# Designing a minibinder against FwdD

The target is protein FwdD from Methanocaldococcus jannaschii.

Target sequence: MKFFLNTGRTIWQGEAMEAGKNLDLYVKAAGVVYINEEDMEKLGVKEGDKVKVKSEYGEVVVYVKKATERMPEGMIYIPMGPWANCVVKPDTHSTGMPTFKGYPGFYVEVEKTDEEFLDMRSLMRKKYIEAVE

Starting binder sequence: HHMSPEEREREFRRLKRIFLDFLNFFIDFLNMDQGLSDEHPDVRYTRALKERLKTANREEMKGIIRKMMALSKTYFSDMVPLFLEFKRKLLKRL

Here is the predicted structure of the unmutated complex.
Amino acid sequence: MKFFLNTGRTIWQGEAMEAGKNLDLYVKAAGVVYINEEDMEKLGVKEGDKVKVKSEYGEVVVYVKKATERMPEGMIYIPMGPWANCVVKPDTHSTGMPTFKGYPGFYVEVEKTDEEFLDMRSLMRKKYIEAVE
Amino acid sequence: HHMSPEEREREFRRLKRIFLDFLNFFIDFLNMDQGLSDEHPDVRYTRALKERLKTANREEMKGIIRKMMALSKTYFSDMVPLFLEFKRKLLKRL
């Protein structure tokens, strides 16, 4: 099912920072996708379910959260971070137009999945360490 | 087993791309997880290293890798073994 993906910073990440954070709080803040209730019904998912998000740049498994702000039908939001970075266009400019993390977004495919969520350690190993090999 | 000069240069650019992507991740982590503004000295330092990396030769890149691994220990104690492995693998191939 096709959605328009936006990324960016969330208020939850600020809360984790103030509470004295660890990787588990970071996962809760960034390893998620926000979807409005109507679109969750169309996907057949509820809060805490997993979806696979796919773009031409890659794919990632994230946990579903119900959008806490008004979110248009057909739009999803993944907080800026390691999981969103699996599906966004790689930054190739020297200037910071990278820049366009959280910038207008782009279309992705989304489906319910039972595949394993990769925690930050596993994701970093796959994305950076294994890529050197 | 043996790379031509062109293949070695391509491999160097590939490794540099991987490390640039790691620096992007680390900036995002400092901003989002640690709540450091873009004005924070460690964020500015990481961005400066990222800019230097874009035109760095092999020896300069090795120096940047070492500086970043030292900084990462301040922020990522749980992940230090993974960062050391990443550093080791990068330095071995450079």

All structures and outcomes here are computed predictions, plausible but untested by experiment.

## Candidate 1

The binder's loop residue Asp78 makes a backbone hydrogen bond to target Arg121. Does valine in place of Asp78 count as a gain of binding?

Prediction: Yes, it gains binding and becomes the current lead. Valine keeps the bond and, as the binder shifts, meets target Gly20 and Leu23. The added nonpolar contact probably helps.

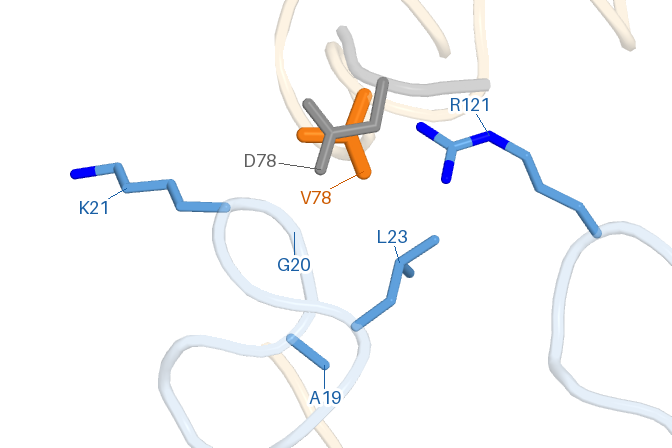
Valine in place of Asp78, old side chain gray and new orange, with target Ala19, Gly20, Lys21, Leu23 and Arg121 in blue. The close-ups each come from a single predicted structure, whose polar contacts are dashed; the text counts only contacts that most of the models share.

## Candidate 2

In the binder's first helix, Leu20 has no steady partner, Asp21 bonds with target Lys127 and Tyr128, and Asp33 with target Ala19. Is binding lower or higher with methionine in place of Leu20, serine in place of Asp21, glutamate in place of Asp33 and aspartate in place of Val78?

Prediction: Higher, and all four mutations carry forward. In a shifted pose, Met20 and Ser21 rest against target Pro90, Ser21 still hydrogen-bonds to Tyr128, Glu33 sits free, and Asp78 pairs with target Arg121. Covering the proline may help, though no mutation is isolated.

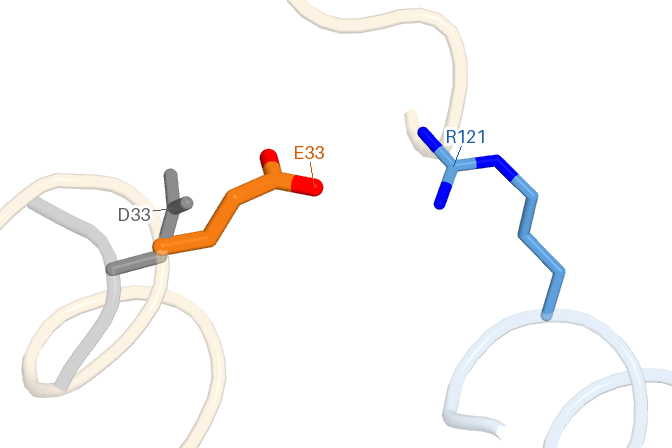
Glutamate in place of Asp33, the old binder overlaid on the new pose, with target Arg121.

## Candidate 3

Binder Met20 touches target Pro90, while Ala48, Met61 and Met69, in the middle helices, lack steady target contacts. Is phenylalanine in place of both Met20 and Met61, with serine in place of Ala48 and isoleucine in place of Met69, harmful or helpful?

Prediction: Harmful. The pose shifts, and Phe20 meets target Asp91 and Thr92 instead of Pro90. The rigid ring may fit poorly, or the other mutations may disturb the binder's fold.

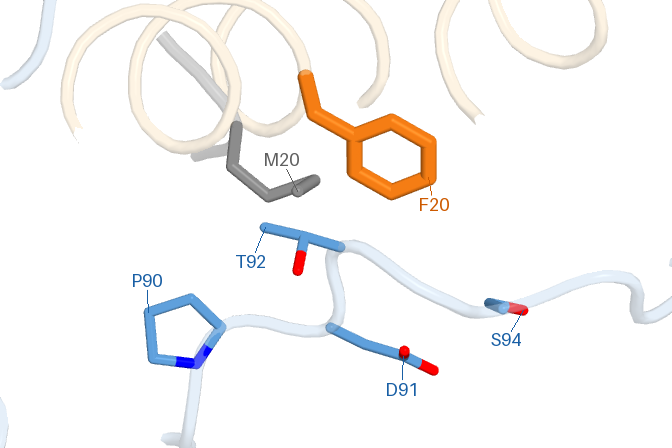
Phenylalanine in place of Met20, with target Pro90, Asp91, Thr92 and Ser94.

## Candidate 4

Binder Asp78 pairs with target Arg121, and Met79, in the fourth helix, lies against target Met120, Arg121 and Met124. Where does glutamate in place of Asp78 with glycine in place of Met79 belong: stronger binder, weaker binder or no change?

Prediction: Much weaker binder. The salt bridge survives, but glycine has no side chain to fill methionine's space, the likely cause.

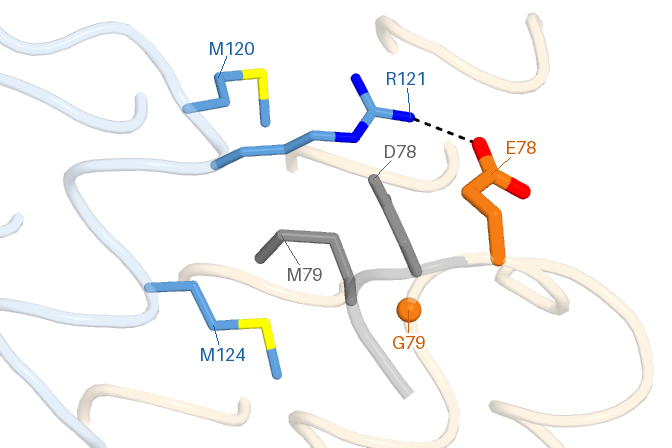
Glycine and glutamate in place of Met79 and Asp78, with target Met120, Arg121 and Met124.

## Candidate 5

On the binder's first helix, Arg14 hydrogen-bonds to the target backbone at Ala131 and Val132, and Phe29 grazes target Met120. Do tyrosine in place of Arg14 and methionine in place of Phe29 tighten or loosen the complex?

Prediction: Neither, so the current lead stays. Tyr14 keeps the Ala131 bond and Met29 remains marginal, suggesting that both positions have some latitude.

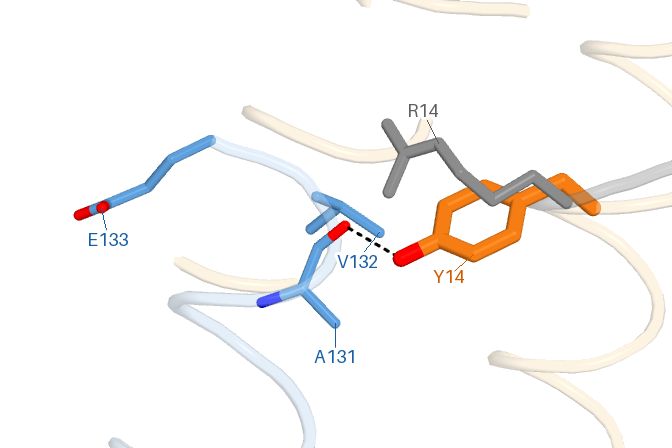
Tyrosine in place of Arg14, with target Ala131, Val132 and Glu133.

## Candidate 6

Binder Arg14 and Ile18 contact target Ala131 and Val132, Asn31 brushes target Arg9, and Phe86 covers target Met124, Tyr128, Ile129 and Val132. Is binding gained with leucine in place of Ile18 and tyrosine in place of Arg14, Asn31 and Phe86?

Prediction: No, it loses binding. Leu18 trades Val132 for Tyr128, Tyr86 keeps the same neighbors, and Tyr31 bonds to Arg9, which loses its salt bridge with binder Asp38. These exchanges may be unfavorable, but none can be singled out.

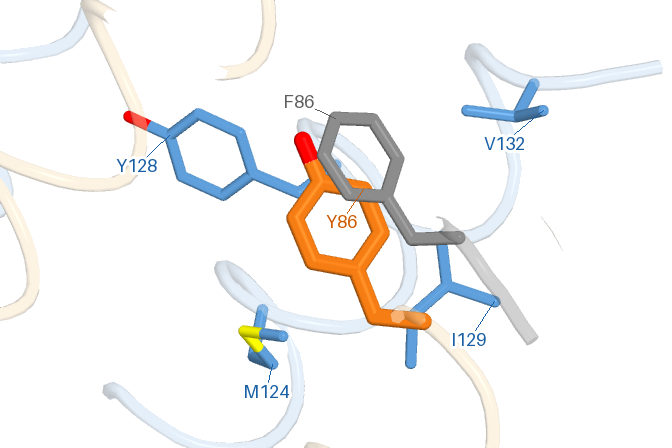
Tyrosine in place of Phe86, with target Met124, Tyr128, Ile129 and Val132.

## Candidate 7

Binder Ser21 contacts target Pro90 and Tyr128; Asp28, target Gly81, Pro82 and Asn85; Asn31, faintly, target Arg9; and Glu85, target Ile129. With aspartate, serine, glutamine and isoleucine in their respective places, is binding lower or higher?

Prediction: Far lower. Asp21 touches Tyr128 without a hydrogen bond, Ser28 holds only Gly81, and binder positions 20 and 21 both leave Pro90. A loosened first helix probably contributes.

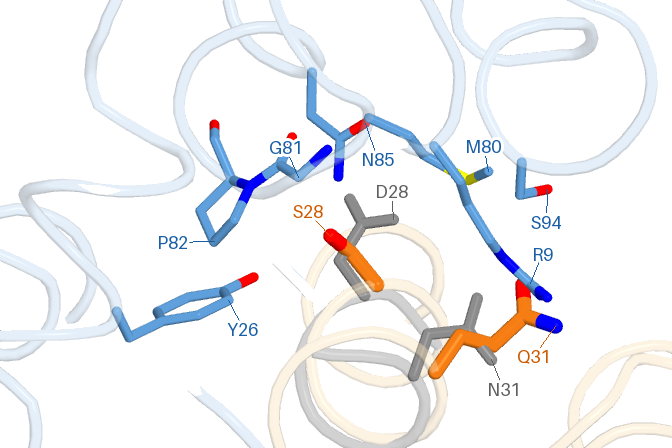
Serine and glutamine in place of Asp28 and Asn31, the old binder overlaid on the new pose, with target Arg9, Gly81, Pro82 and Asn85.

## Candidate 8

Binder Ser21 sits against target Pro90 and bonds to Tyr128, while binder Asp78 pairs with target Arg121. Are aspartate in place of Ser21 and glutamate in place of Asp78 harmful or helpful?

Prediction: Harmful. Asp21 gains a salt bridge to target Lys127, but the pose shifts, binder Met20 leaves Pro90, and Glu78 holds Arg121 only by a backbone bond. The new charge pair apparently cannot repay those losses.

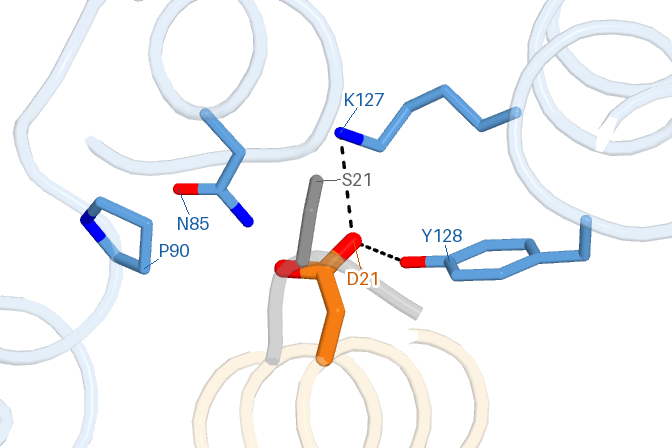
Aspartate in place of Ser21, with target Asn85, Pro90, Lys127 and Tyr128.

## Candidate 9

Binder Ile18 touches target Ala131 and Val132; Ser21, target Pro90 and Tyr128; Phe22, target Met124 and Tyr128; and Asn31, lightly, target Arg9. With valine, methionine, tyrosine and aspartate in their respective places, is the binder stronger, weaker or unchanged?

Prediction: Much weaker. Val18 hardly reaches the target, although Met21 adds target Cys86 and Asp31 pairs with target Lys21. Tyr22 keeps its neighbors, perhaps burying a hydroxyl at some cost. The contacts leave the size of the loss unexplained.

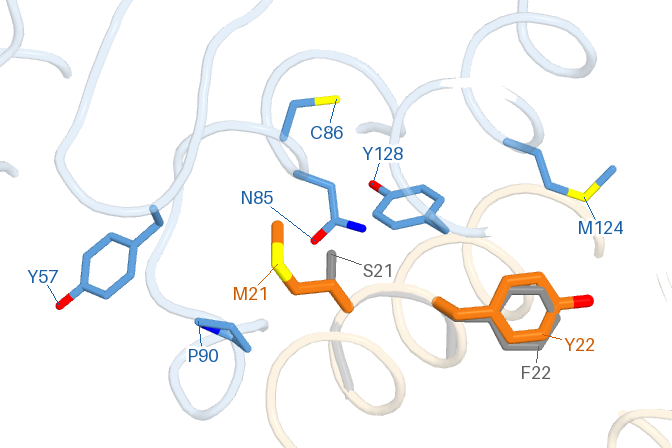
Methionine and tyrosine in place of Ser21 and Phe22, with target Cys86, Pro90, Met124 and Tyr128.

## Candidate 10

Binder Ile18 and Phe86 lie against the target's last helix, Lys50 bonds to the backbone of target Pro90, and Lys87 has no steady partner. Does the complex tighten or loosen with glutamate in place of Ile18, methionine in place of Lys50, tyrosine in place of Phe86 and leucine in place of Lys87?

Prediction: Neither, and the mutations are dropped. Glu18 and Met50 only skim the target, while Tyr86 preserves the ring's contacts. Positions 18 and 50 seem forgiving.

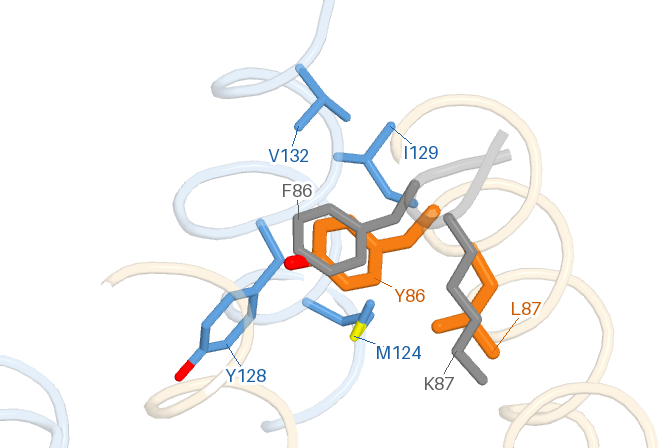
Tyrosine and leucine in place of Phe86 and Lys87, with target Met124, Tyr128, Ile129 and Val132.

## Candidate 11

Binder Asn31 just reaches target Arg9. Should glutamine in place of Asn31 be considered a gain of binding?

Prediction: No, it is about neutral and is not kept. The longer amide hydrogen-bonds to Arg9, but that may merely replace bonds to water.

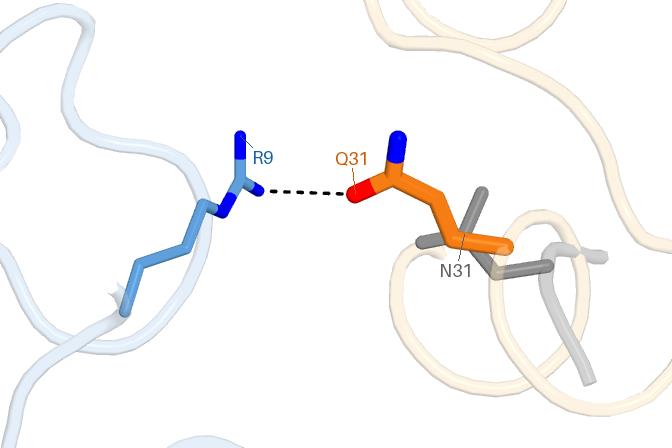
Glutamine in place of Asn31, with target Arg9.

## Candidate 12

Binder Ser21 engages target Pro90 and Tyr128, while the binder's loop residue His40 makes no lasting target contact. Is binding lower or higher with aspartate in place of both?

Prediction: Far lower. The pose shifts, Asp21 lacks the Tyr128 hydrogen bond, and binder Met20 and Arg14 lose their holds. A charge at position 21 may suit this pocket poorly, though Asp40 could contribute.

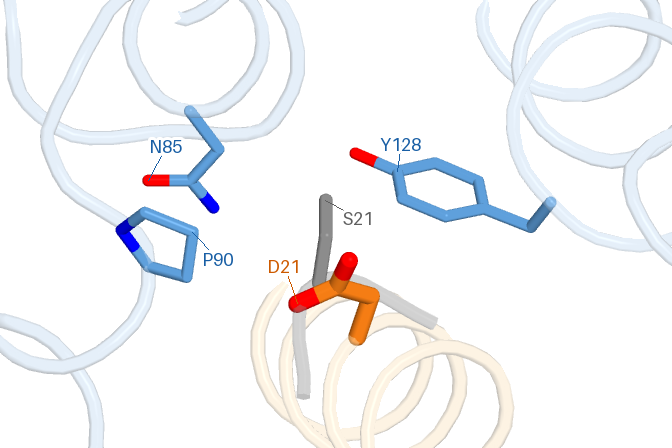
Aspartate in place of Ser21, with target Asn85, Pro90 and Tyr128.

## Candidate 13

Neither Phe26, in the binder's first helix, nor Lys87, in its fourth, steadily touches the target. Are tyrosine in place of Phe26 and leucine in place of Lys87 harmful or helpful?

Prediction: Slightly helpful, and this becomes the current lead. Both new residues also stay off the interface, while binder Ser21 engages target Tyr128 more fully. Any benefit is probably indirect, and neither mutation is tested alone.

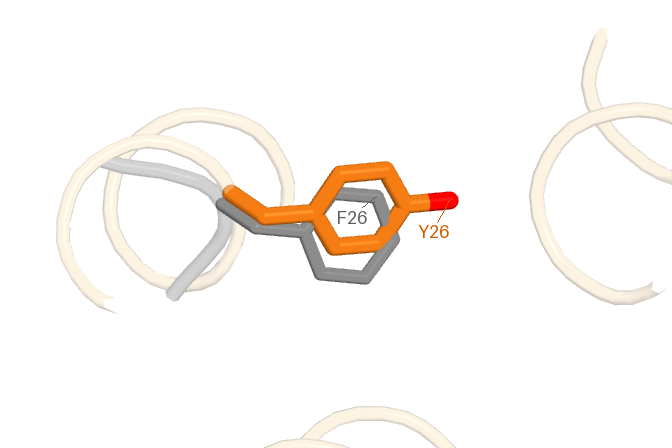
Tyrosine in place of binder Phe26, with no target residue near enough to draw.

## Candidate 14

Binder Phe25 nests among target Pro82, Met120, Leu123, Met124 and Tyr128, and Asp28 touches target Gly81 and Pro82. Binder Leu82 meets target Arg121, Met124, Arg125 and Ile129, and Lys89 pairs with target Glu133. Do isoleucine in place of Phe25, alanine in place of Asp28 and tyrosine in place of both Leu82 and Lys89 tighten or loosen the complex?

Prediction: They loosen it greatly. The binder cannot be placed reliably, so its new contacts are unknown. Removing a central ring while crowding leucine's site could plausibly spoil the fit.

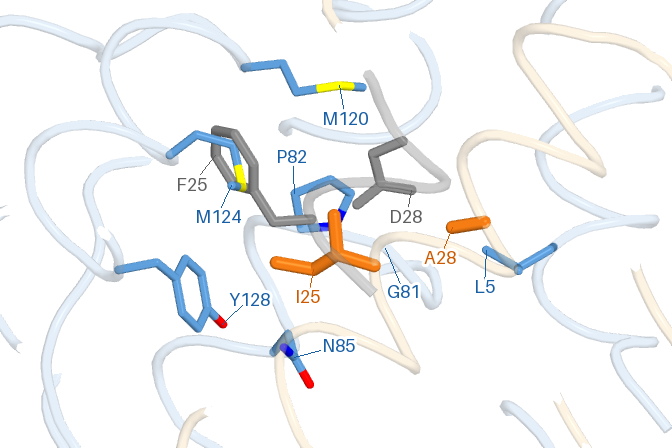
Isoleucine and alanine in place of Phe25 and Asp28, with target Gly81, Pro82, Met120, Met124 and Tyr128.

## Candidate 15

Binder Phe29 makes glancing contact with target Met120. Does tryptophan in place of Phe29 give a stronger binder, a weaker binder or no change?

Prediction: Essentially no change, so the current lead stands. The larger ring settles against Met120, but binder Lys50 loses its bond to target Pro90, perhaps offsetting that.

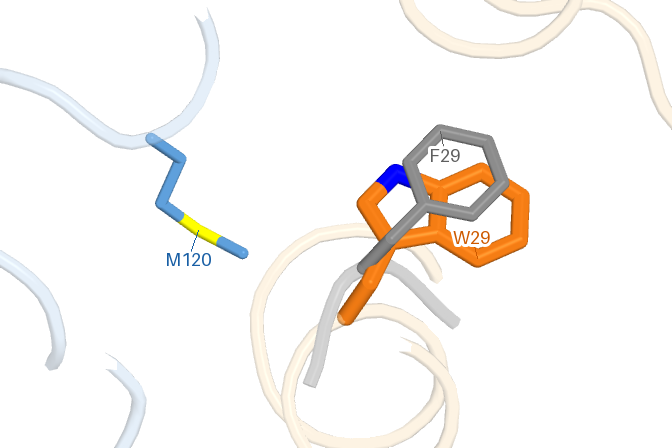
Tryptophan in place of Phe29, with target Met120.

## What this target wants

The best design is candidate 13, predicted to bind far better than the start. It carries methionine in place of Leu20, serine in place of Asp21, tyrosine in place of Phe26, glutamate in place of Asp33 and leucine in place of Lys87.

Final binder sequence: HHMSPEEREREFRRLKRIFMSFLNFYIDFLNMEQGLSDEHPDVRYTRALKERLKTANREEMKGIIRKMMALSKTYFSDMVPLFLEFLRKLLKRL

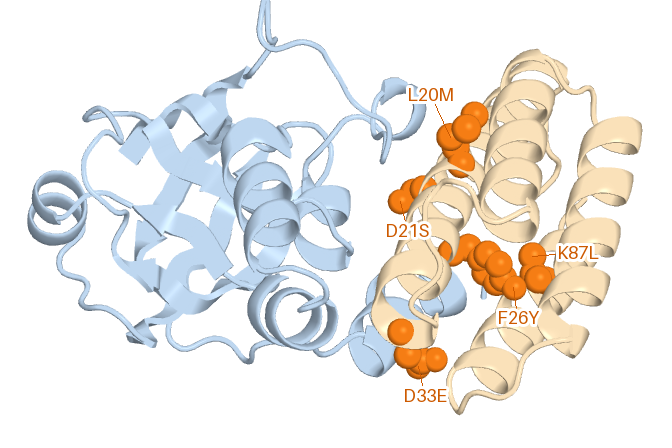
The final complex, target pale blue and binder pale orange, with side chains changed from the start as orange spheres.

The predictions favor a hydrophobic face, built from binder Phe22, Phe25, Met79, Leu82, Phe83 and Phe86, against the target helix running from Met120 to Val132. Beside it, they favor flexible Met20 and small, uncharged Ser21 over target Pro90, with the serine bonded to target Tyr128. Binder Asp28 rests on target Gly81 and Pro82, while the basic Arg14, Lys89 and Arg93 bond to the target's last residues.

They disfavor restoring aspartate at binder position 21, stripping the side chain from Met79, and remodelling Phe25 and Leu82 together, although each lesson comes from combined mutations. Extra contacts at binder positions 29 and 31 bring no clear predicted gain.